Engineer: The target is a bacterial glutaredoxin domain-containing protein: MIEIYGKENCPFCDRAKELCEQSGYEYNYNQLDVDFNRDELLELFPDAKTFPQITVGGEYIGGYQQFDEWHNTDWNEK

The starting minibinder is: SEQERQERRMIELVLEEIDREVSNPEIKRRLMEIAVELVRESFENMELFPGAEVVLSPDFFELMFEWVMRKIREEYAKLQ

Modelled complex:
Amino acid sequence: MIEIYGKENCPFCDRAKELCEQSGYEYNYNQLDVDFNRDELLELFPDAKTFPQITVGGEYIGGYQQFDEWHNTDWNEK
Amino acid sequence: SEQERQERRMIELVLEEIDREVSNPEIKRRLMEIAVELVRESFENMELFPGAEVVLSPDFFELMFEWVMRKIREEYAKLQ
């Protein structure tokens, strides 16, 4: 299960959702100030600096760049 | 900062594209105003907190440009 933590009008938040939909991944989108706040996110991910922030199967992957790399590595190189 | 340089470059490219695609002066002016605000807000919306610098790779810069242009074209449709 993929968890995306994001906000409105966020280019790579939208892109992360699109990647999941195009790839057939099941995901939940968690919305800032609806499902979590910044303090909660920083407790979970103390090094986070940007939106989105993403976990896969409960494992922290990072932001969109790390998620894109995860997508390309897990499916094509093993 | 590098974020400020990328923001300025993005605005420049988006405004150039609006100038090419839109001939009506009033609509062009309005879309250019919207575009400047959208680019600035979008860079800000990627920051988790004040002072978190966002720097895009060339590939991600292009993806963001495409995202911005999609939003601008949606606004253009509304103004016609």
């Amino acid at each position: 299960m993929i968890e995306i933590y994001g906000k409105e009008n966020c280019p790579f938040c939208d892109r992360a959702k699109e990647l999941c939909e195009q790839s057939g991944y099941e995901y939940n989108y968690n919305q800032l100030d609806v499902d979590f706040n910044r303090d909660e996110l920083l407790e979970l991910f103390p090094d986070a600096k940007t939106f989105p922030q993403i976990t896969v199967g409960g494992e922290y992957i990072g932001g969109y760049q790390q998620f894109d790399e995860w997508h390309n590595t897990d499916w094509n190189e093993k | 900062s590098e974020q400020e340089r990328q923001e300025r470059r993005m605005i420049e490219l988006v405004l150039e594209e609006i100038d090419r695609e839109v001939s009506n002066p009033e609509i062009k002016r309005r879309l250019m105003e919207i575009a400047v605000e959208l680019v600035r807000e979008s860079f800000e919306n990627m920051e988790l907190f004040p002072g978190a610098e966002v720097v895009l790779s060339p590939d991600f810069f292009e993806l963001m440009f495409e995202w911005v242009m999609r939003k601008i074209r949606e606004e253009y449709a509304k103004l016609q």

Analyst: All structures and binding outcomes here are computed predictions, not measurements.

Engineer: Take F to E at position 60 of the binder, where the ring rests against target F12, Y64 and Q65. Is affinity likely to rise or fall?

Analyst: Likely neither, so the starting design stays. Glutamate keeps only target F12, while binder L63 reaches target Y64, which may compensate.

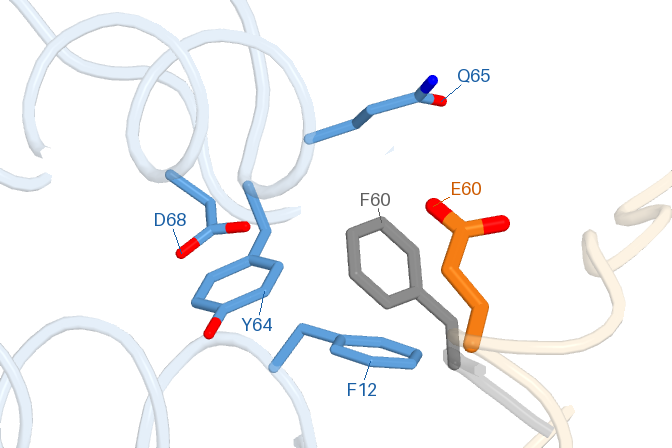
F to E at position 60 near target F12, Y64 and Q65, with the old side chain gray, the new one orange and target residues blue. Only one of the repeated predictions is pictured each time, with dashes for its possible hydrogen bonds; the text counts only contacts that most of the models share.

Engineer: Next are L to D at position 48 and A to Q at position 52. In the binder's loop, L48 nestles among target L41, L42 and A48 through F51, and A52 touches target K49. Which way does this push binding?

Analyst: Downward, by prediction, with no reliable bound arrangement. Putting a charge in a largely hydrophobic pocket is a plausible cause, though neither mutation is isolated.

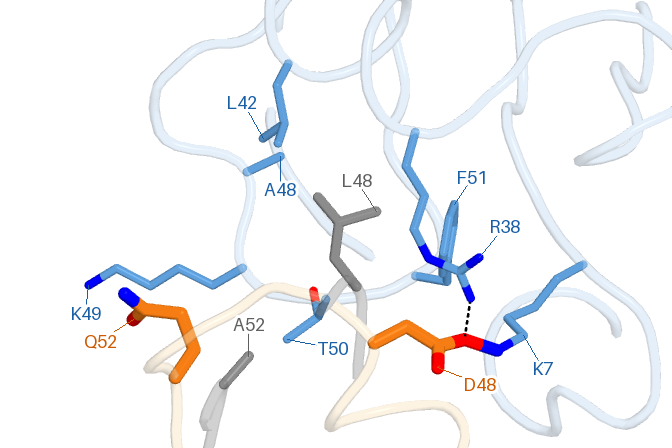
L to D at position 48 and A to Q at position 52, near target L42, K49 and F51.

Engineer: What follows from S to T at position 57, a loop site without lasting target contact?

Analyst: Nothing, as modelled. Threonine also stays clear of the target, which probably explains it. The mutation is not kept.

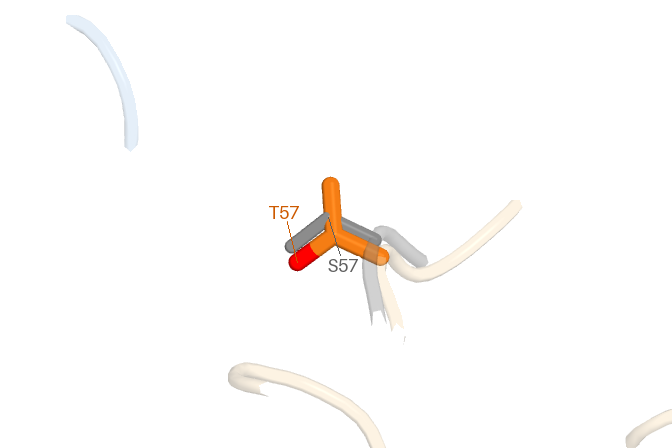
S to T at position 57, with no target residue close enough to draw.

Engineer: How does binding shift, if at all, with L to K at position 48, the pocket leucine, and L to M at position 56, which touches target F12?

Analyst: It is predicted to shift far downward, and the binder cannot be placed with confidence. The pocket may dislike either charge, although M56 could contribute.

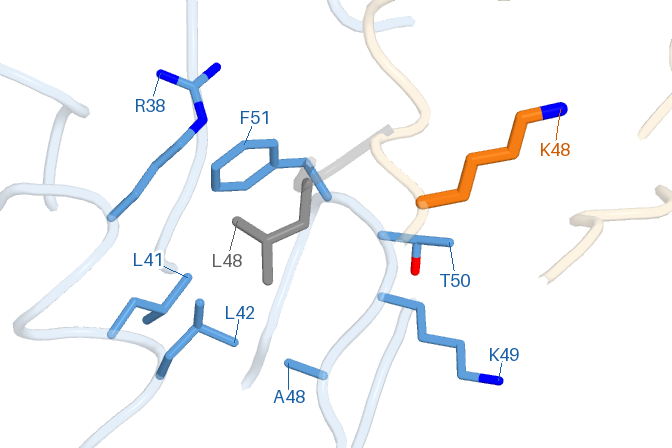
L to K at position 48, overlaid on the earlier design's pose near target L41, L42 and F51.

Engineer: Consider L to P at position 48, in that same pocket, with L to M at position 63, which lies against target F12 and R15. Gain or loss of affinity?

Analyst: Likely a loss, with no dependable pose. The backbone of binder L48 hydrogen-bonds to target R38 and K49. Proline lacks an amide hydrogen and restricts the backbone, so it may disrupt that arrangement.

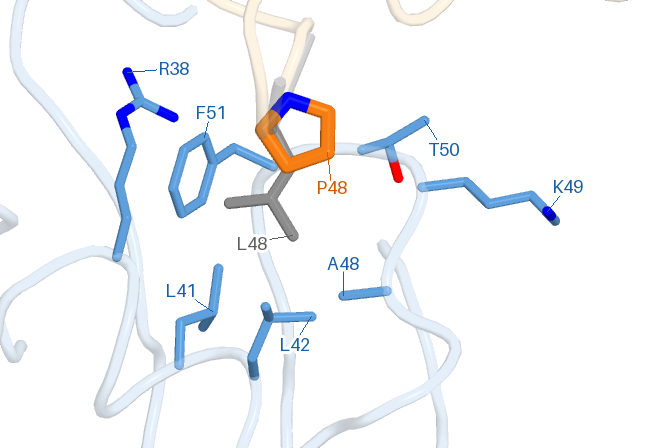
L to P at position 48, near target R38, K49 and F51.

Engineer: Where do E to K at position 47 and S to T at position 57 push binding? Binder E47 only grazes target K49 and F51, and S57 has no steady partner.

Analyst: Upward in the prediction, making this the best design so far. K47 grazes the same residues plus target T50, and T57 stays clear. Since T57 alone changes little, lysine is the likelier cause, but the contacts don't show why.

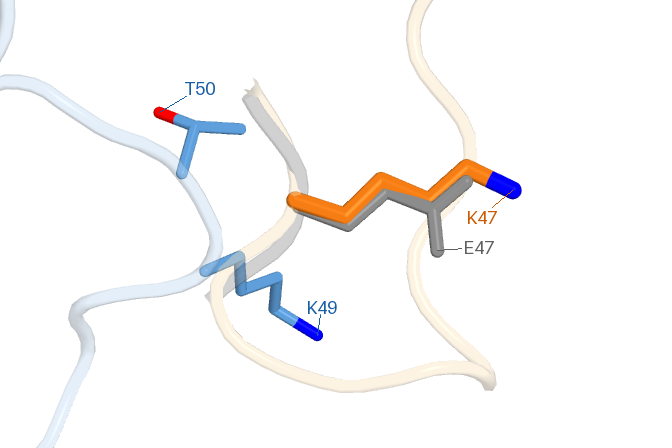
E to K at position 47, near target K49 and T50.

Engineer: On that design come A to R at position 52, L to T at position 56 and R to K at position 70. The old residues respectively brush target K49, touch F12 and form a salt bridge with E18. Your verdict?

Analyst: Decline, as computed, with the binder's placement uncertain. Threonine may cover target F12 poorly, or lysine may bridge less well, but the effects can't be separated.

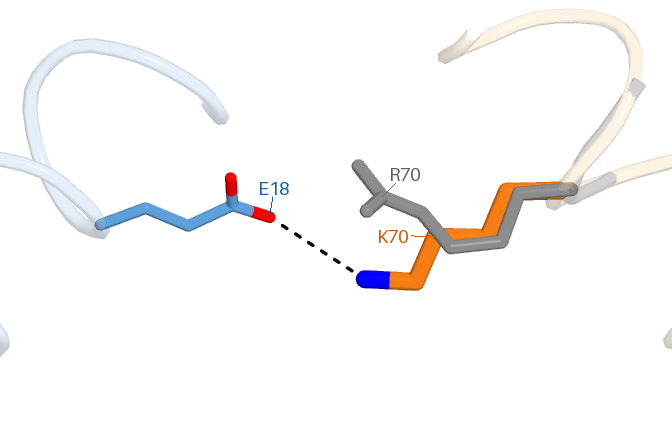
R to K at position 70, near target E18.

Engineer: Does binding shift with M to V at position 46 and L to M at position 48? Binder M46 covers target P11 and F12 and bonds backbone to backbone with F51, while L48 fills the pocket.

Analyst: No real shift is predicted, and neither is kept. V46 retains those contacts, and M48 keeps the backbone bonds and most of the pocket. Both sites seem to tolerate some other nonpolar side chains.

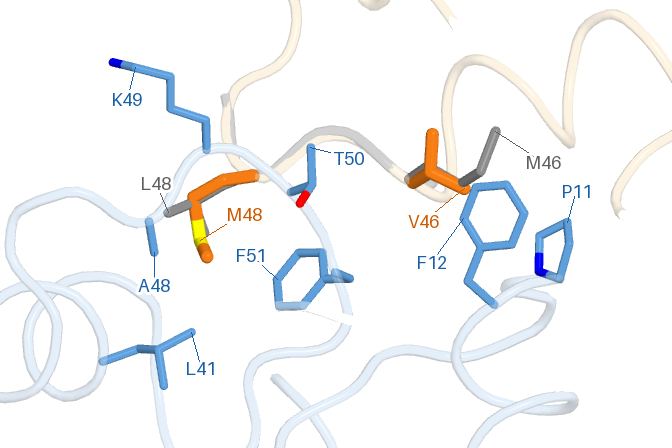
L to M at position 48 and M to V at position 46, near target P11, F12, L41 and F51.

Engineer: Assess K to E at position 47, which skims target K49 through F51, together with F to E at position 60, which meets target F12, Y64 and Q65.

Analyst: It is likely to lose affinity. E60 keeps only target F12, E47 no longer skims T50, and binder K71 loses a salt bridge to target D14. E60 alone is neutral in the starting design, so giving up K47 is the stronger suspect.

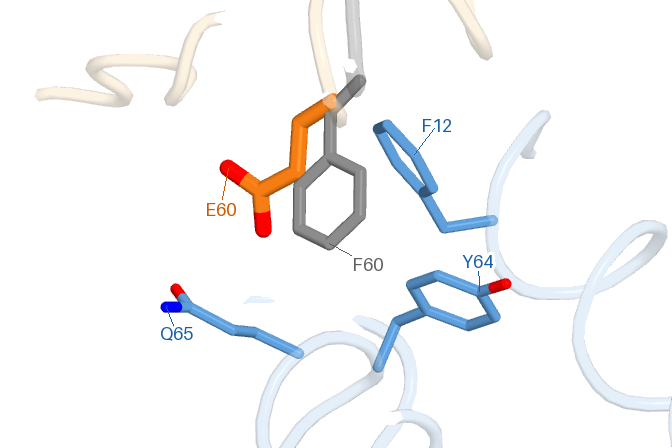
F to E at position 60, near target F12, Y64 and Q65.

Engineer: Now S to A at position 42, F to V at position 49 and M to F at position 64. Binder S42 and M64 touch target P11, and F49 touches target K49. Which direction?

Analyst: Upward, as modelled, and all three enter the best design so far. A42 and F64 still meet target P11, while V49 adds contact with target L42 and a backbone hydrogen bond to K49. The loop may sit more snugly, though no single mutation can take the credit.

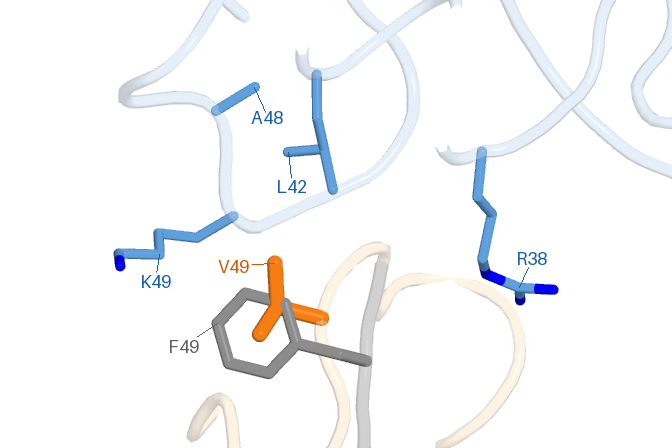
F to V at position 49, near target L42 and K49.

Engineer: Give me a word for N to L at position 45. The asparagine hydrogen-bonds to target K7 and the backbone of E8 and N9.

Analyst: Decline, and the predicted drop is large. No trustworthy pose emerges. Leucine is similar in size, but its side chain cannot hydrogen-bond, which suggests that this polar patch needs the amide.

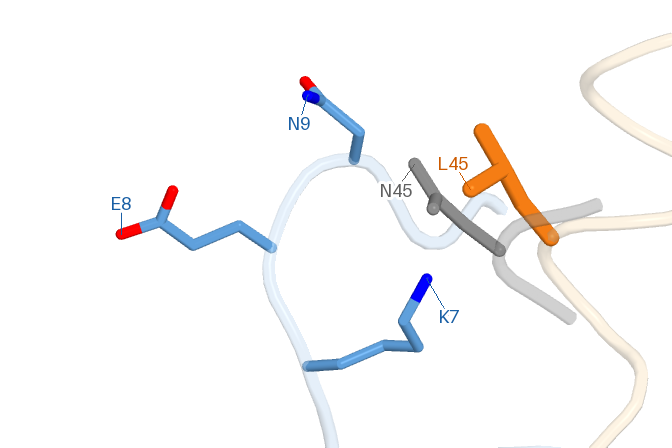
N to L at position 45, near target K7, E8 and N9.

Engineer: How does binding move with N to R at position 45, on that polar patch, and F to K at position 64, against target P11?

Analyst: It is expected to fall steeply, and the bound position is unresolved. Arginine may be too long to replace asparagine, and lysine brings charge to a nonpolar contact. Either could be responsible.

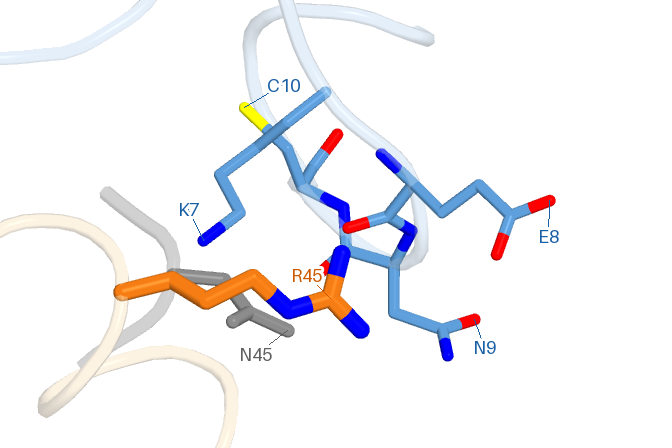
N to R at position 45, overlaid on the earlier design's pose near target K7, E8 and N9.

Engineer: Would M to Y at position 46 gain or lose affinity? The methionine lies over target P11 and F12.

Analyst: Likely lose it. Tyrosine keeps target F12 but trades P11 for T50, and binder V49 loses its backbone bond to target K49. The bulky ring may nudge the neighboring loop out of place.

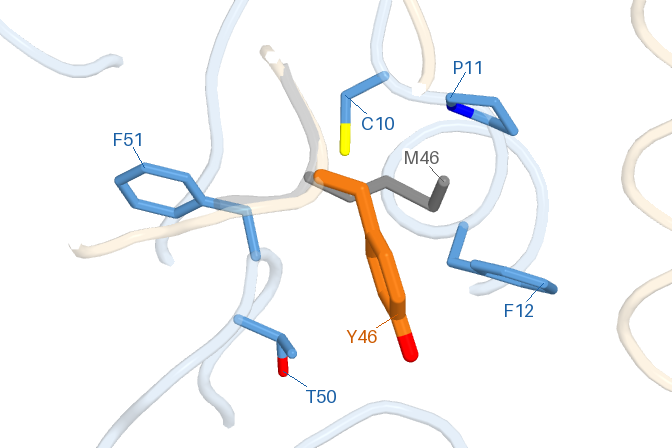
M to Y at position 46, near target P11, F12 and T50.

Engineer: Take K to R at position 47, F to I at position 60 and R to I at position 70. K47 skims target R38 and K49 through F51, F60 meets target F12, Y64 and Q65, and R70 pairs with target E18. Which way does binding go?

Analyst: Far downward, by prediction. R47 remains peripheral, I60 misses target Y64, and I70 has no stable contact. Binder L56 also leaves target F12. Since position 60 can give up Y64 without harm in the first variant, the lost salt bridge is a likelier contributor.

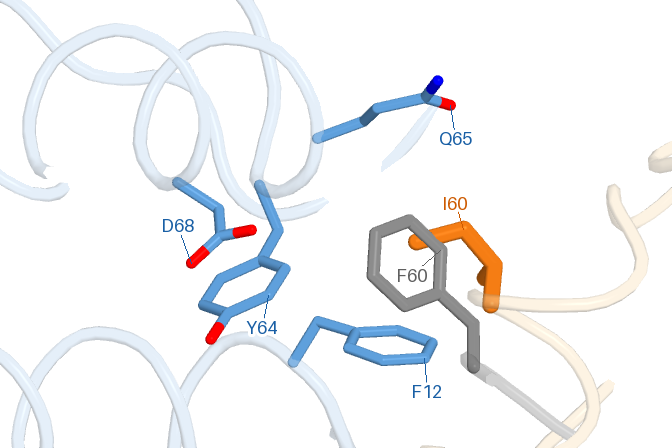
F to I at position 60, near target F12, Y64 and Q65.

Engineer: Sum up A to Q at position 42, L to H at position 48 and R to N at position 70. These sites hold the target's P11, hydrophobic pocket and E18, respectively.

Analyst: Decline, a severe one as computed, with no credible bound pose. Two nonpolar contacts turn polar and the bridging charge disappears, so several losses may add up.

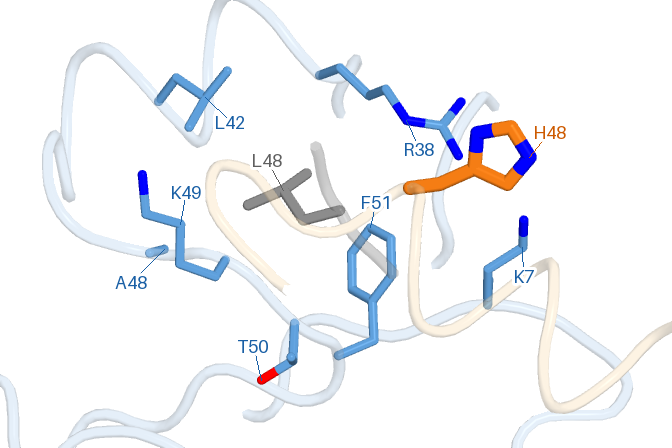
L to H at position 48, overlaid on the earlier design's pose near target L42, K49 and F51.

Engineer: Is there a shift with N to R at position 45, L to D at position 63 and R to Y at position 70? The old residues engage target K7 through N9, F12 and E18, in that order.

Analyst: Predicted binding shifts sharply downward. R45 still reaches the polar patch, though it now bonds to target K7 through its own backbone. D63 only brushes target F12 and R15, and Y70 has no steady partner. Weaker packing and the missing salt bridge may both matter.

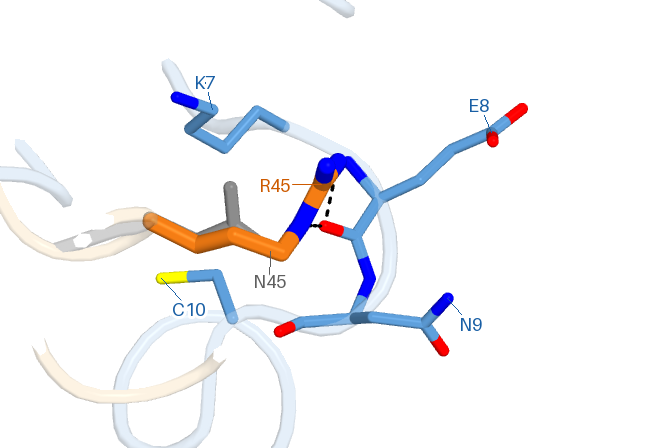
N to R at position 45, near target K7, E8 and N9.

Engineer: Assess M to F at position 46, K to F at position 47 and L to V at position 63. M46 covers target P11 and F12, K47 skims the pocket's edge, and L63 touches target F12.

Analyst: Affinity is likely to drop. F47 still only skims, and V63 meets target F12 and R15. F46 trades target P11 for T50 just as tyrosine does, hinting that rings fit poorly there, though the other mutations may share the blame.

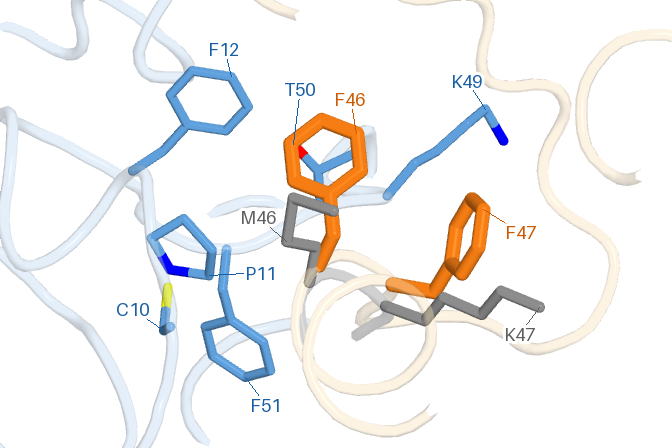
M to F at position 46 and K to F at position 47, near target P11, F12, K49 and T50.

Engineer: In which direction do M to L at position 46 and A to Y at position 52 push binding? M46 sits on target P11 and F12, while A52 hardly reaches target K49.

Analyst: Upward, as predicted, so both join the best design so far. L46 loses target P11 but keeps F12 and the backbone bond to F51. Y52 lies against target K49 and T50. That added surface may help, but neither mutation is tested alone.

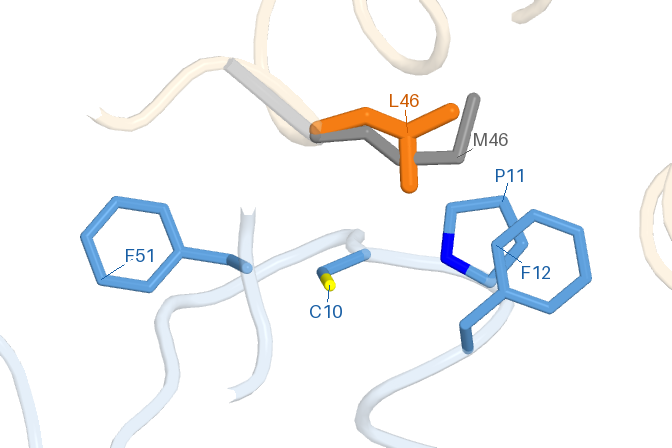
M to L at position 46, near target P11, F12 and F51.

Engineer: What is the word on F to E at position 60 in this design? The ring contacts target F12, Y64 and Q65.

Analyst: Improvement, as modelled, and it is kept. E60 holds only target F12, binder L63 moves from target F12 to Y64, and L46 gains target P11. The same mutation is neutral in the starting design, where M46 loses P11, so its value appears to depend on the surrounding residues.

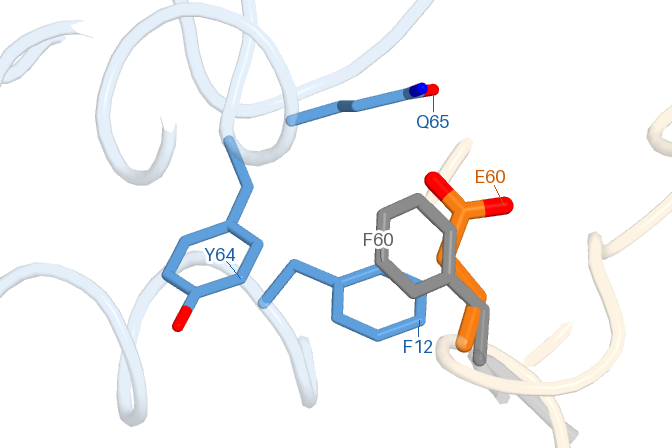
F to E at position 60, near target F12, Y64 and Q65.

Engineer: Which design is best overall?

Analyst: That last variant, which is predicted to bind far better than the start, with a confident interface. It carries A42, L46, K47, V49, Y52, T57, E60 and F64.

Its sequence is: SEQERQERRMIELVLEEIDREVSNPEIKRRLMEIAVELVREAFENLKLVPGYEVVLTPDEFELFFEWVMRKIREEYAKLQ

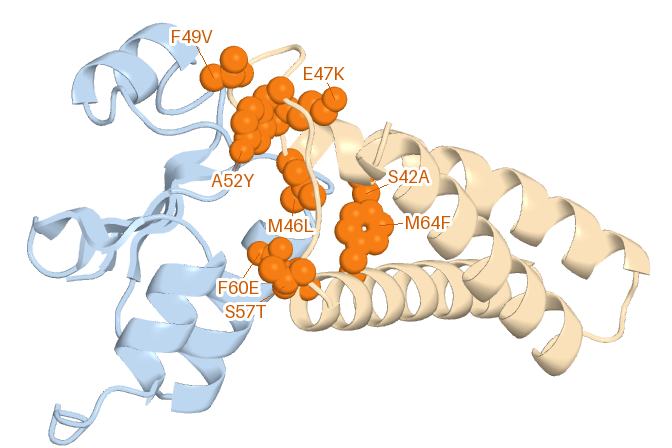
The final complex, with the target pale blue, the binder pale orange and side chains that differ from the start as orange spheres.

Engineer: What does this target want from a binder?

Analyst: The predictions favor two nonpolar contact areas flanked by polar anchors. In one, leucine or methionine at binder position 48 fills the pocket around target L41 and F51. The backbones of binder L48 and V49 bond to target K49, with Y52 alongside. In the other, binder A42, L46, L56, F64 and W67 cover target P11 and F12, and position 46 fares best when aliphatic.

The favored anchors are binder N45 on target K7 and N9, binder W67 and K71 on target D14, and binder R70 on target E18. W67 and K71 are never varied, and R70 changes only alongside other sites, so their importance is less certain. Lysine is favored at position 47 for unclear reasons, and glutamate at position 60 helps only in the later design.

The predictions argue against charge, histidine or proline at position 48, aromatic rings at position 46, replacing N45, and giving up the salt bridge from R70.